# A nanobody against a gp53-like domain

An arginine stands out from a strand of the gp53-like domain-containing protein of Enterobacteriaceae, with a tyrosine two positions along. It offers a binder both a charged tip to pair with and a long aliphatic stem to lean against.

The target sequence is: MYLRYSYLELNLLVGYRVLNVGFGSFPQYQTLGDGQHIFQHGSGAANSSGIADIVFPKAFTTTSNLNVTATPTSQQPANYIVSVGTVTTTGVRLYLTGANAGSTPVAAAIGFHWKAEGR

The starting nanobody is: EVQLVESGGGLVQPGGSLRLSCAASGFTFSDYPMAWFRQAPGKEREFVAESSTDGRTFYGASVVGRFTMSRDDSKNTVYLQMNSLRAEDTAVYYCAALLAPREGGEYDYWGQGTLVTVSS

Backbone model:
Amino acid sequence: MYLRYSYLELNLLVGYRVLNVGFGSFPQYQTLGDGQHIFQHGSGAANSSGIADIVFPKAFTTTSNLNVTATPTSQQPANYIVSVGTVTTTGVRLYLTGANAGSTPVAAAIGFHWKAEGR
Amino acid sequence: EVQLVESGGGLVQPGGSLRLSCAASGFTFSDYPMAWFRQAPGKEREFVAESSTDGRTFYGASVVGRFTMSRDDSKNTVYLQMNSLRAEDTAVYYCAALLAPREGGEYDYWGQGTLVTVSS
């Protein structure tokens, strides 16, 4: 007896295929197996204060081993960085700044990509 | 009950300095980012500085190099040292606290503000 699943249904059932190959319309998050490991991603832009608050598409259950990374997407002439601030199960504050070497960082309203993984 | 109380505002001449304080109570101060904002008459509220819990400080472009924010977790207080003041720094200065990130970069609590006037 063969089980028939749509491409999306099979990806949800085995989980790991979504992490290896992502086709079609996927949400900004994916889960692996019954362990509830969650991988999430997105993009955004900081406001005029150089601040971006990201609300996770899928809330994590704990901040233990909750890892967030992000990188600026703006052009190289400035030294832009993204700093990860407060992390909760539902979101994260990011600080976007620019600075010349040796200068105090200043708020920068720039774009970025982010990833979060945890349980 | 969360309270944020700013102090240290006043009248100062251009080129002068002031130091603002914000005393916080009603929450575990060391766990949360604190920020300074200002609002000049007829203008929108403007970001001045934010201090993260790990001691990093982030500044708005209009004040970088002139203002220095610091925090003293033992006194539940943040400070704003304002140097080389200009007429355009005239505003009500507000302290704010972020307890949880949310869309739009909103802050959970705000103080009543302290007035800084820079005038000849």

Every structure and effect described here is predicted, and none comes from measurement. Residues are numbered sequentially along each chain, without an antibody scheme.

At the start, the binder's E50 in CDR2 forms a salt bridge with that arginine, R93, and a hydrogen bond with the tyrosine, Y95. From CDR3, L98 and Y107 lie against target R93, and P101 rests on the surrounding strands. Binder Y59, A61 and V64 meet the target loop from T104 to A107. Each variant is compared with the template, the best design up to that point.

## CDR2 and the tip of CDR3

The first variant, P33Q with E50I, is far less likely to bind, by the model, and has no reliable pose. In CDR1, P33 only grazes target T86 and Y95, whereas E50 bonds to both R93 and Y95. Isoleucine can make neither bond, a plausible cause, although the glutamine may contribute.

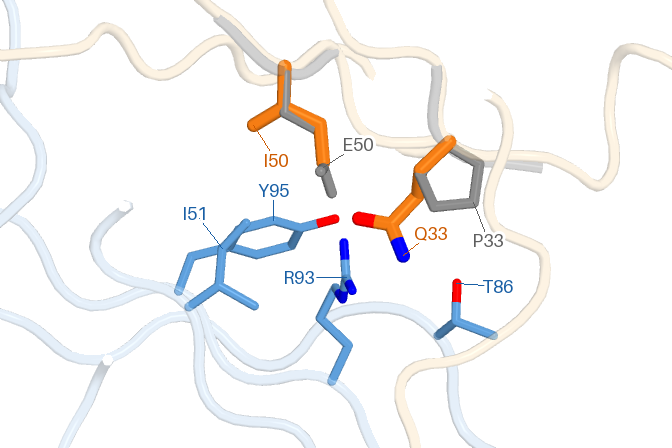
E50I and P33Q are overlaid on the template pose near target T86, R93 and Y95, with old side chains gray, new ones orange and target residues blue. The close-ups each come from a single predicted structure, whose polar contacts are dashed; a bond that most other predictions lack is treated as absent in the text.

S52A with E103P is favored by the calculation and becomes the template. In CDR2, serine hardly reaches target Y95, but alanine packs against it. In CDR3, proline keeps the contact that glutamate makes with target V55. Both mutations put nonpolar side chains against largely nonpolar partners, so either could account for the gain.

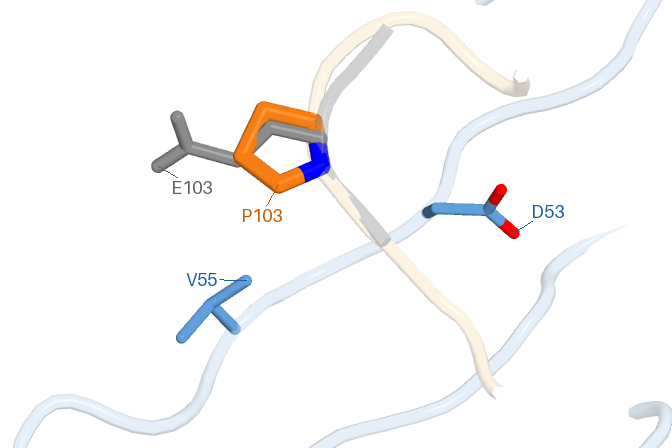
E103P is shown beside target D53 and V55.

R102K with P103Y is strongly disfavored. In the template, R102 brushes target D53 and V55 while P103 sits on V55; the variant cannot be placed with confidence. Lysine keeps the charge, so the bulky tyrosine is the likelier problem.

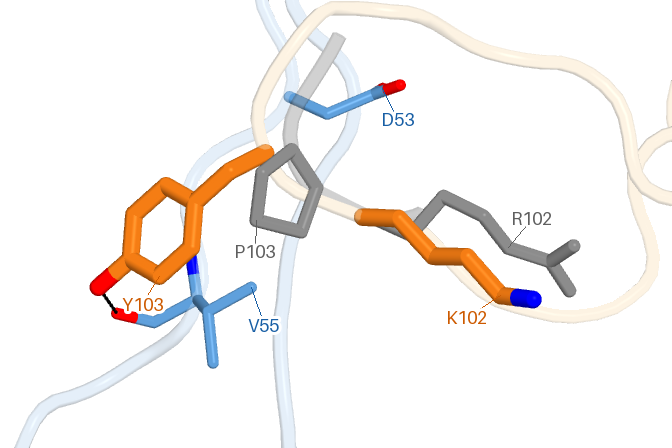
P103Y and R102K appear with target D53 and V55.

Combining R56H and P103G makes binding less likely in the model. Histidine loses the hydrogen bond from CDR2's R56 to the backbone of target V84, and glycine barely reaches the V55 surface that proline covers. A new backbone hydrogen bond from binder G105 to target D53 apparently does not compensate.

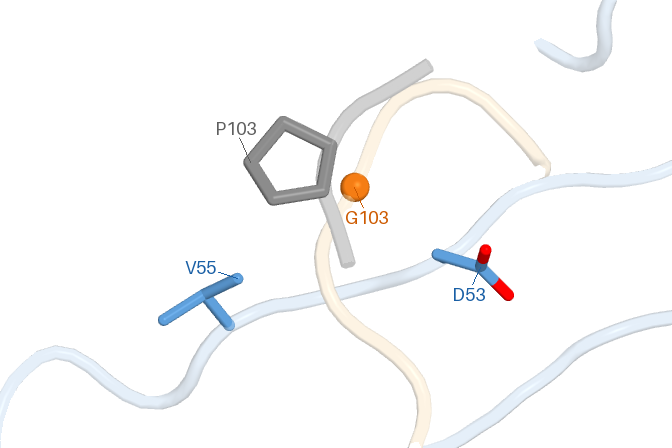
P103G is shown next to target D53 and V55.

R56K, P103Y and G105D together are heavily disfavored by the calculation, which finds no dependable pose. In the template, these positions supply the bond to target V84, the packing on V55 and a backbone hydrogen bond to R93. Tyrosine may again be too large, and an aspartate at 105 could be repelled by target D53.

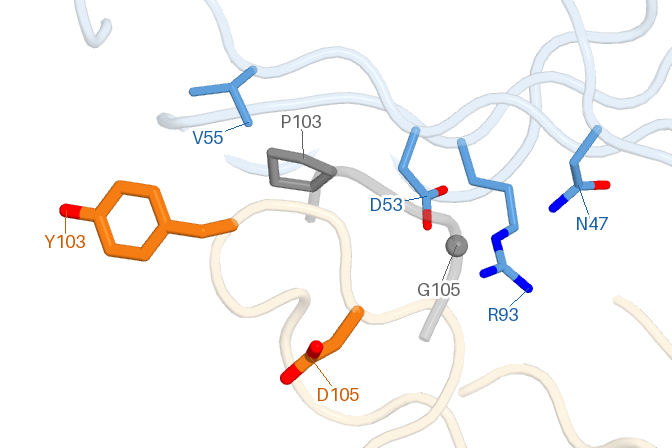
P103Y and G105D are laid onto the template pose near target D53, V55 and R93.

## The surface around target R93 and Y95

With P101S and G105Q, the nanobody is much less likely to bind, by the model. Template P101 nestles against target D53, G91, V92 and R93, and the G105 backbone bonds to R93. No convincing complex remains. Proline restricts the backbone and glycine permits unusual turns, so replacing both may alter the shape of CDR3.

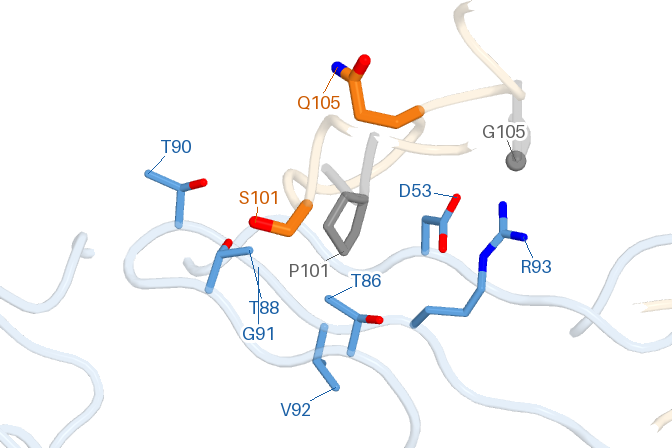
P101S and G105Q are overlaid on the template pose by target D53, G91, V92 and R93.

P33Y, A52W and R102E are sharply disfavored as a set. A52 already touches target Y95 and P33 skims T86 and Y95, so two large rings probably crowd this patch. Glutamate also brings a negative charge to a position near target D53. Without a trustworthy pose, these remain inferences.

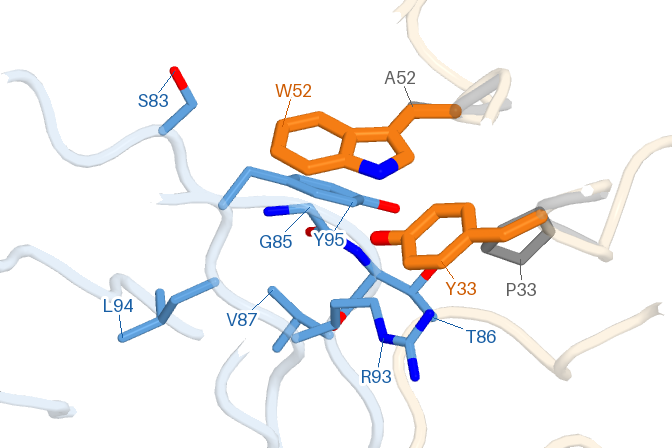
P33Y and A52W are placed on the template pose near target T86, R93 and Y95.

T57P with R102K is more likely to bind, by the model, and both mutations are carried forward. Position 57 in CDR2 has no persistent target contact before or after, and lysine grazes target D53 and V55 just as arginine does. Framework F47 gains a contact with target I51, but the mutated residues' own contacts do not explain the improvement. That K102 is acceptable here points further to P103Y as the trouble in their earlier pairing.

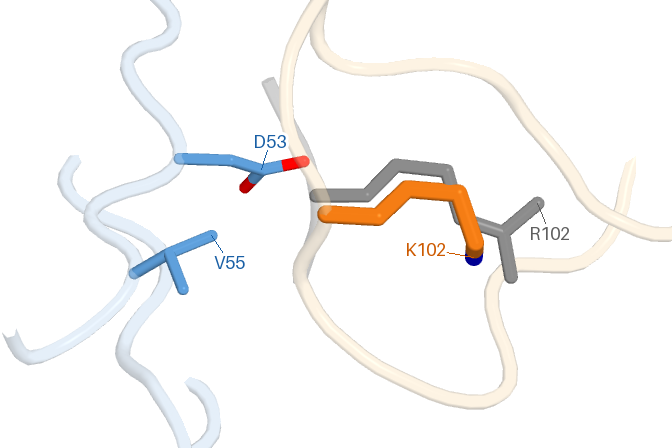
R102K is shown with target D53 and V55.

L98E with G105K is strongly disfavored by the calculation. Leucine's packing and glycine's backbone bond, both to target R93, disappear, and neither replacement finds a stable partner. The binder shifts, so that its P101 and Y107 also lose interactions with R93, and F47 leaves target I51. Putting an acid near this arginine does not guarantee a salt bridge.

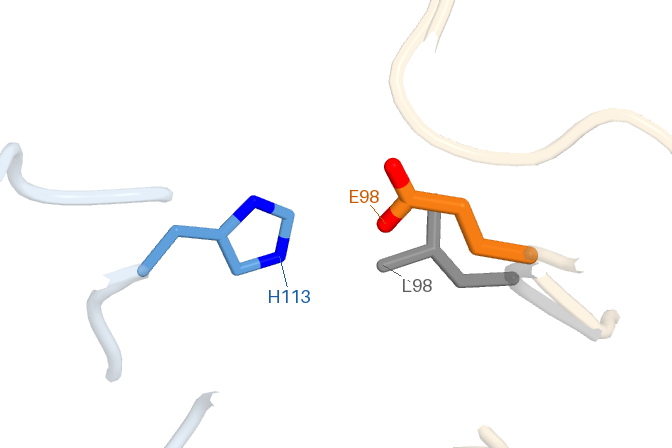
L98E is shown near target H113, with the old binder laid onto the new pose.

P33L with F58M is far less likely to bind, by the model, which settles on no clear pose. In CDR2, F58 spreads across target S83, Y95 and T97, a surface that flexible methionine may cover less well than a flat ring. Leucine could also be too large for the spot where P33 lightly meets target T86 and Y95.

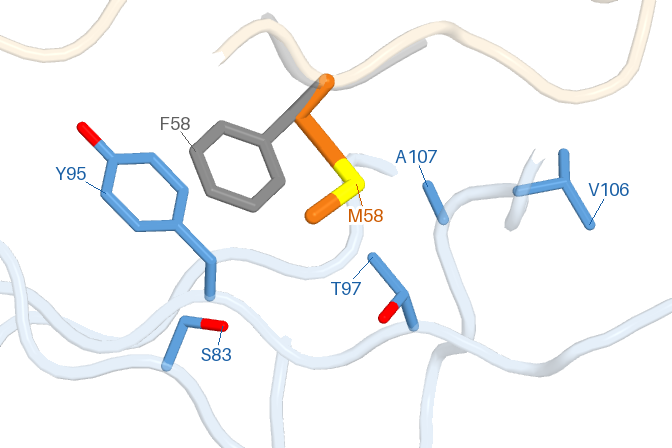
F58M is overlaid on the template pose by target S83, Y95 and T97.

A52V with L98D is heavily disfavored, with no reliable placement. Template A52 rests on target Y95 and L98 on R93. Aspartate would remove the hydrophobic cover for the arginine's stem, and branched valine may fit awkwardly beside the tyrosine.

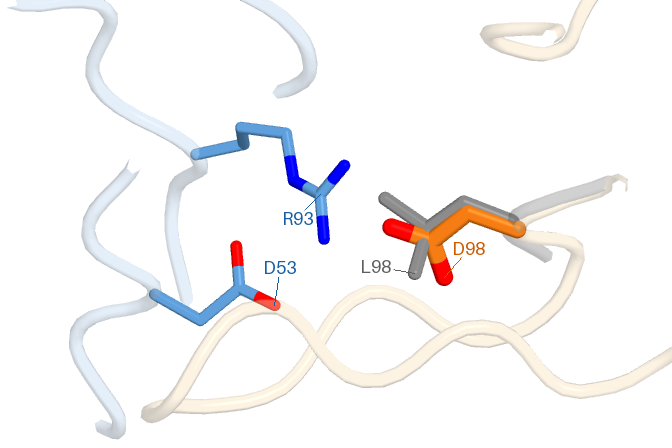
L98D is laid onto the template pose beside target D53 and R93.

## Target T86, its neighboring strands and the adjoining loop

Together, P33Y, T53L and P101Y leave the design much less likely to bind, by the model. P33 and CDR2's T53 only skim target T86, while P101 fits against target D53 and G91 through R93. All three replacements are larger, so crowding may be why no credible complex emerges.

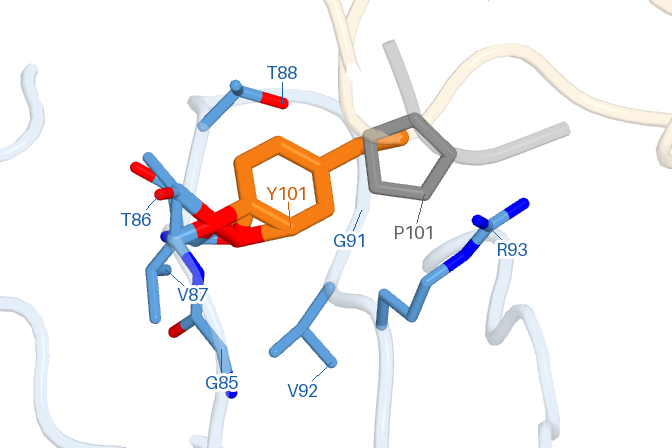
P101Y is shown among target T86, G91, V92 and R93.

The combination of T53E, R56I and Y59F, all in CDR2, is strongly disfavored. Glutamate actually gains contacts, packing on target G85 and T86 and hydrogen-bonding to T86. However, isoleucine loses R56's faint touch on target S83, position 59 loses its backbone bond to target A107, and binder F58 trades S83 for A107. The contacts do not clearly explain so large a drop.

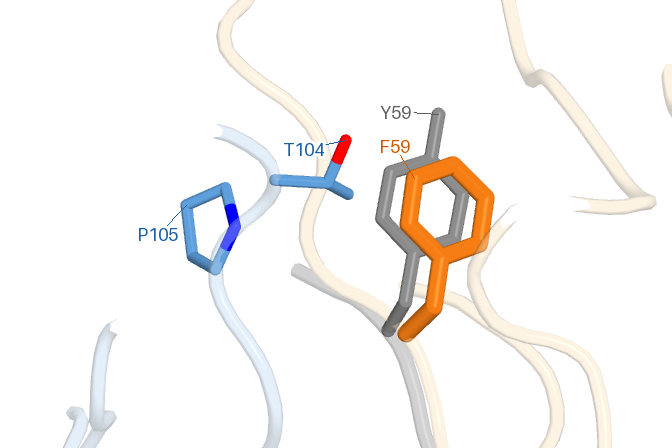
Y59F appears next to target T104 and P105.

With E50F and Y107D, binding becomes far less likely in the model, and the pose is uncertain. Template E50 forms the salt bridge to target R93 and the hydrogen bond to Y95, while Y107 both bonds to and lies against R93. Phenylalanine cannot make glutamate's polar interactions, and aspartate is probably too short to stand in for the tyrosine.

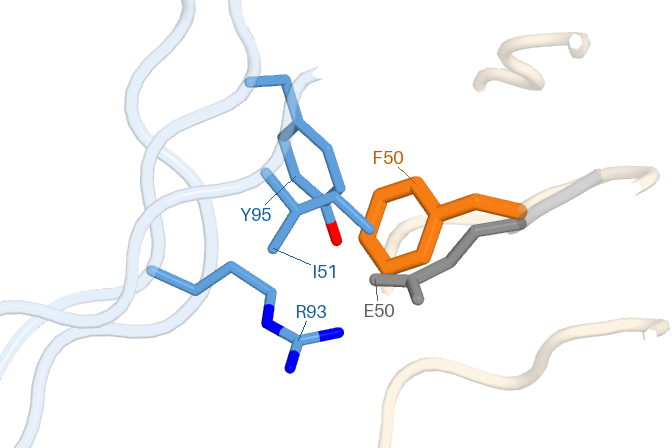
E50F is overlaid on the template pose beside target I51, R93 and Y95.

A52M, T53N and Y59H are favored, and this variant becomes the template. Methionine keeps the packing on target Y95, while asparagine turns a marginal contact with target T86 into packing and a hydrogen bond to its backbone. Binder F58 leaves target S83 and gains G50, I51 and L96. Histidine gives up the backbone bond to target A107, and binder V64 releases target T104 and V106. A closer fit on the strands seems to outweigh the lost loop contacts, though no single mutation can take the credit.

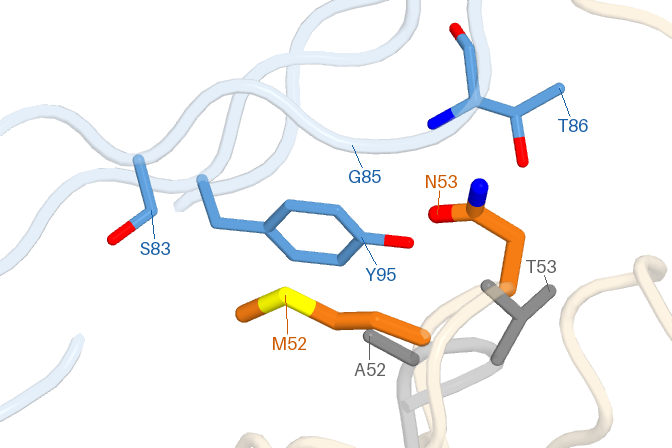
A52M and T53N are shown with target S83, G85, T86 and Y95.

The variant carrying M52I, N53H and R56M is much less likely to bind, by the model. Isoleucine only grazes target Y95, where M52 packs. Histidine and the new methionine keep no lasting contact, so the hydrogen bonds to the backbone of target T86 and V84 are gone, and binder F58 also leaves target L96. CDR2 appears to loosen at several points at once.

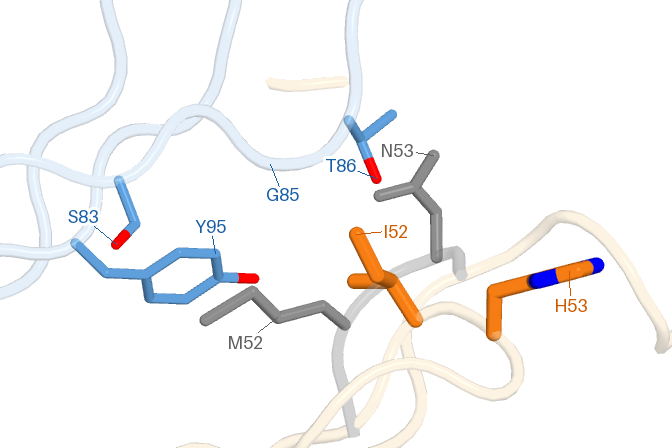
M52I and N53H appear near target G85, T86 and Y95.

## The binder residues flanking target R93

R56Q with P101F is sharply disfavored by the calculation and yields no dependable complex. In the template, R56 bonds to the backbone of target V84, and P101 sits among target D53, T86 and G91 through R93. A phenyl ring may not fit where proline does, and the shorter glutamine may not reach V84.

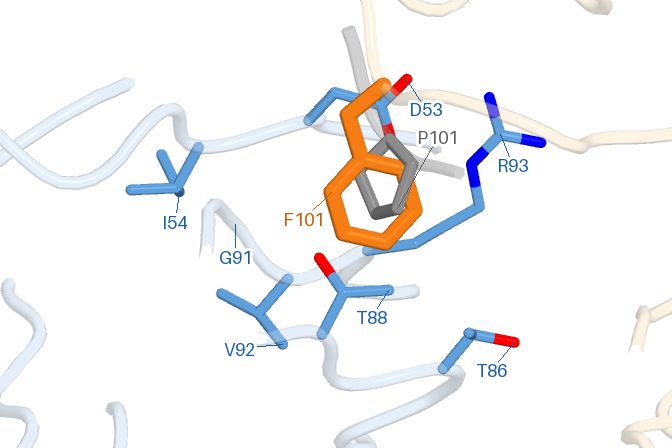
P101F is shown among target D53, T86, G91, V92 and R93.

Pairing E50Y with L98M makes the nanobody far less likely to bind, by the model, with no secure placement. Methionine could plausibly cover the stem of target R93 as leucine does. Tyrosine, however, is bulky and lacks the charge for E50's salt bridge to that arginine, making it the likelier culprit.

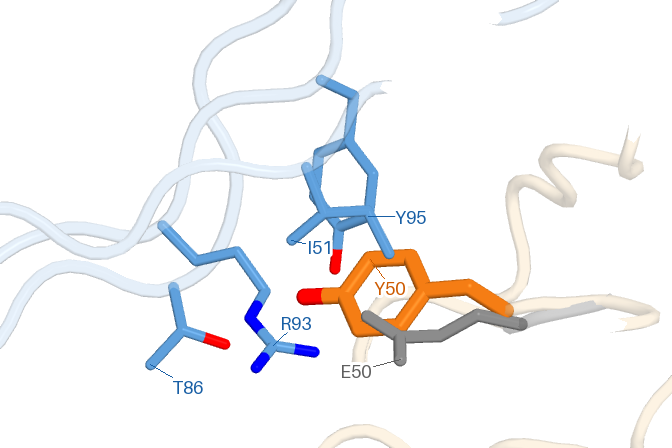
E50Y is laid onto the template pose near target I51, T86, R93 and Y95.

L98P with P101N is heavily disfavored, and no clear pose results. Both template residues lie against target R93, with P101 also covering D53, T86, G91 and V92. Proline at 98 may distort the base of CDR3, while asparagine at 101 trades a compact ring for a flexible polar group.

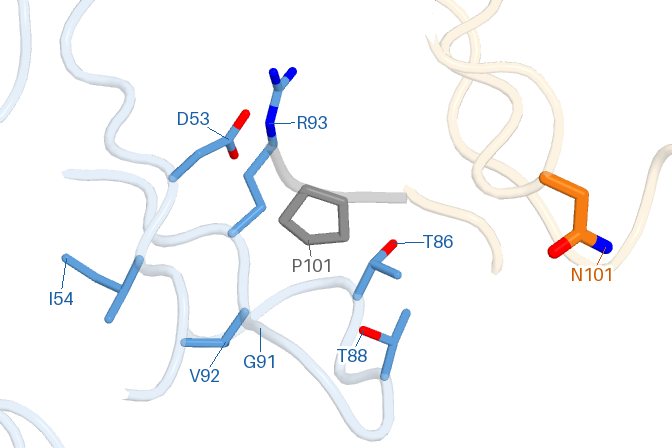
P101N is overlaid on the template pose by target D53, T86, G91, V92 and R93.

## The interface as a whole

The best design carries S52M, T53N, T57P, Y59H, R102K and E103P relative to the start. It is far more likely to bind than the starting nanobody, by the model, and its interface is predicted with confidence.

Its sequence is: EVQLVESGGGLVQPGGSLRLSCAASGFTFSDYPMAWFRQAPGKEREFVAESMNDGRPFHGASVVGRFTMSRDDSKNTVYLQMNSLRAEDTAVYYCAALLAPKPGGEYDYWGQGTLVTVSS

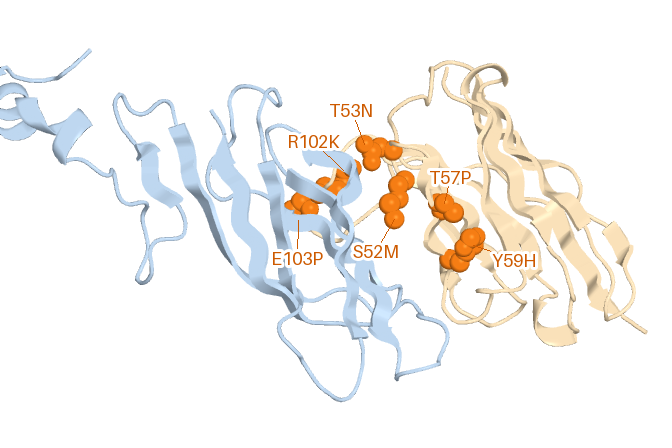
The whole final complex is shown with the target pale blue, the binder pale orange and the side chains that differ from the start as orange spheres.

The predictions favor a binder built around target R93 and Y95. A glutamate at binder position 50 bonds to both, L98 and P101 lie against the arginine, and Y107 hydrogen-bonds to it. Target Y95 is covered by an aromatic ring at 58 and by alanine or methionine at 52. Around this core, binder N53 and R56 bond to the backbone of target T86 and V84, P33 rests on T86, P103 on V55, and framework F47 on S49 and I51. Some contacts with the target loop from T104 to A107 appear dispensable.

The calculation disfavors variants that remove the acid at 50, replace L98, R56 or G105, put branched or very bulky side chains at 52, or exchange the prolines at 33, 101 and 103, whether for large rings or for the other residues tried. Because the mutations always come in groups, each of these preferences is an inference. Together they point to compact nonpolar side chains against the target's strands, with polar groups placed where they can reach a specific partner.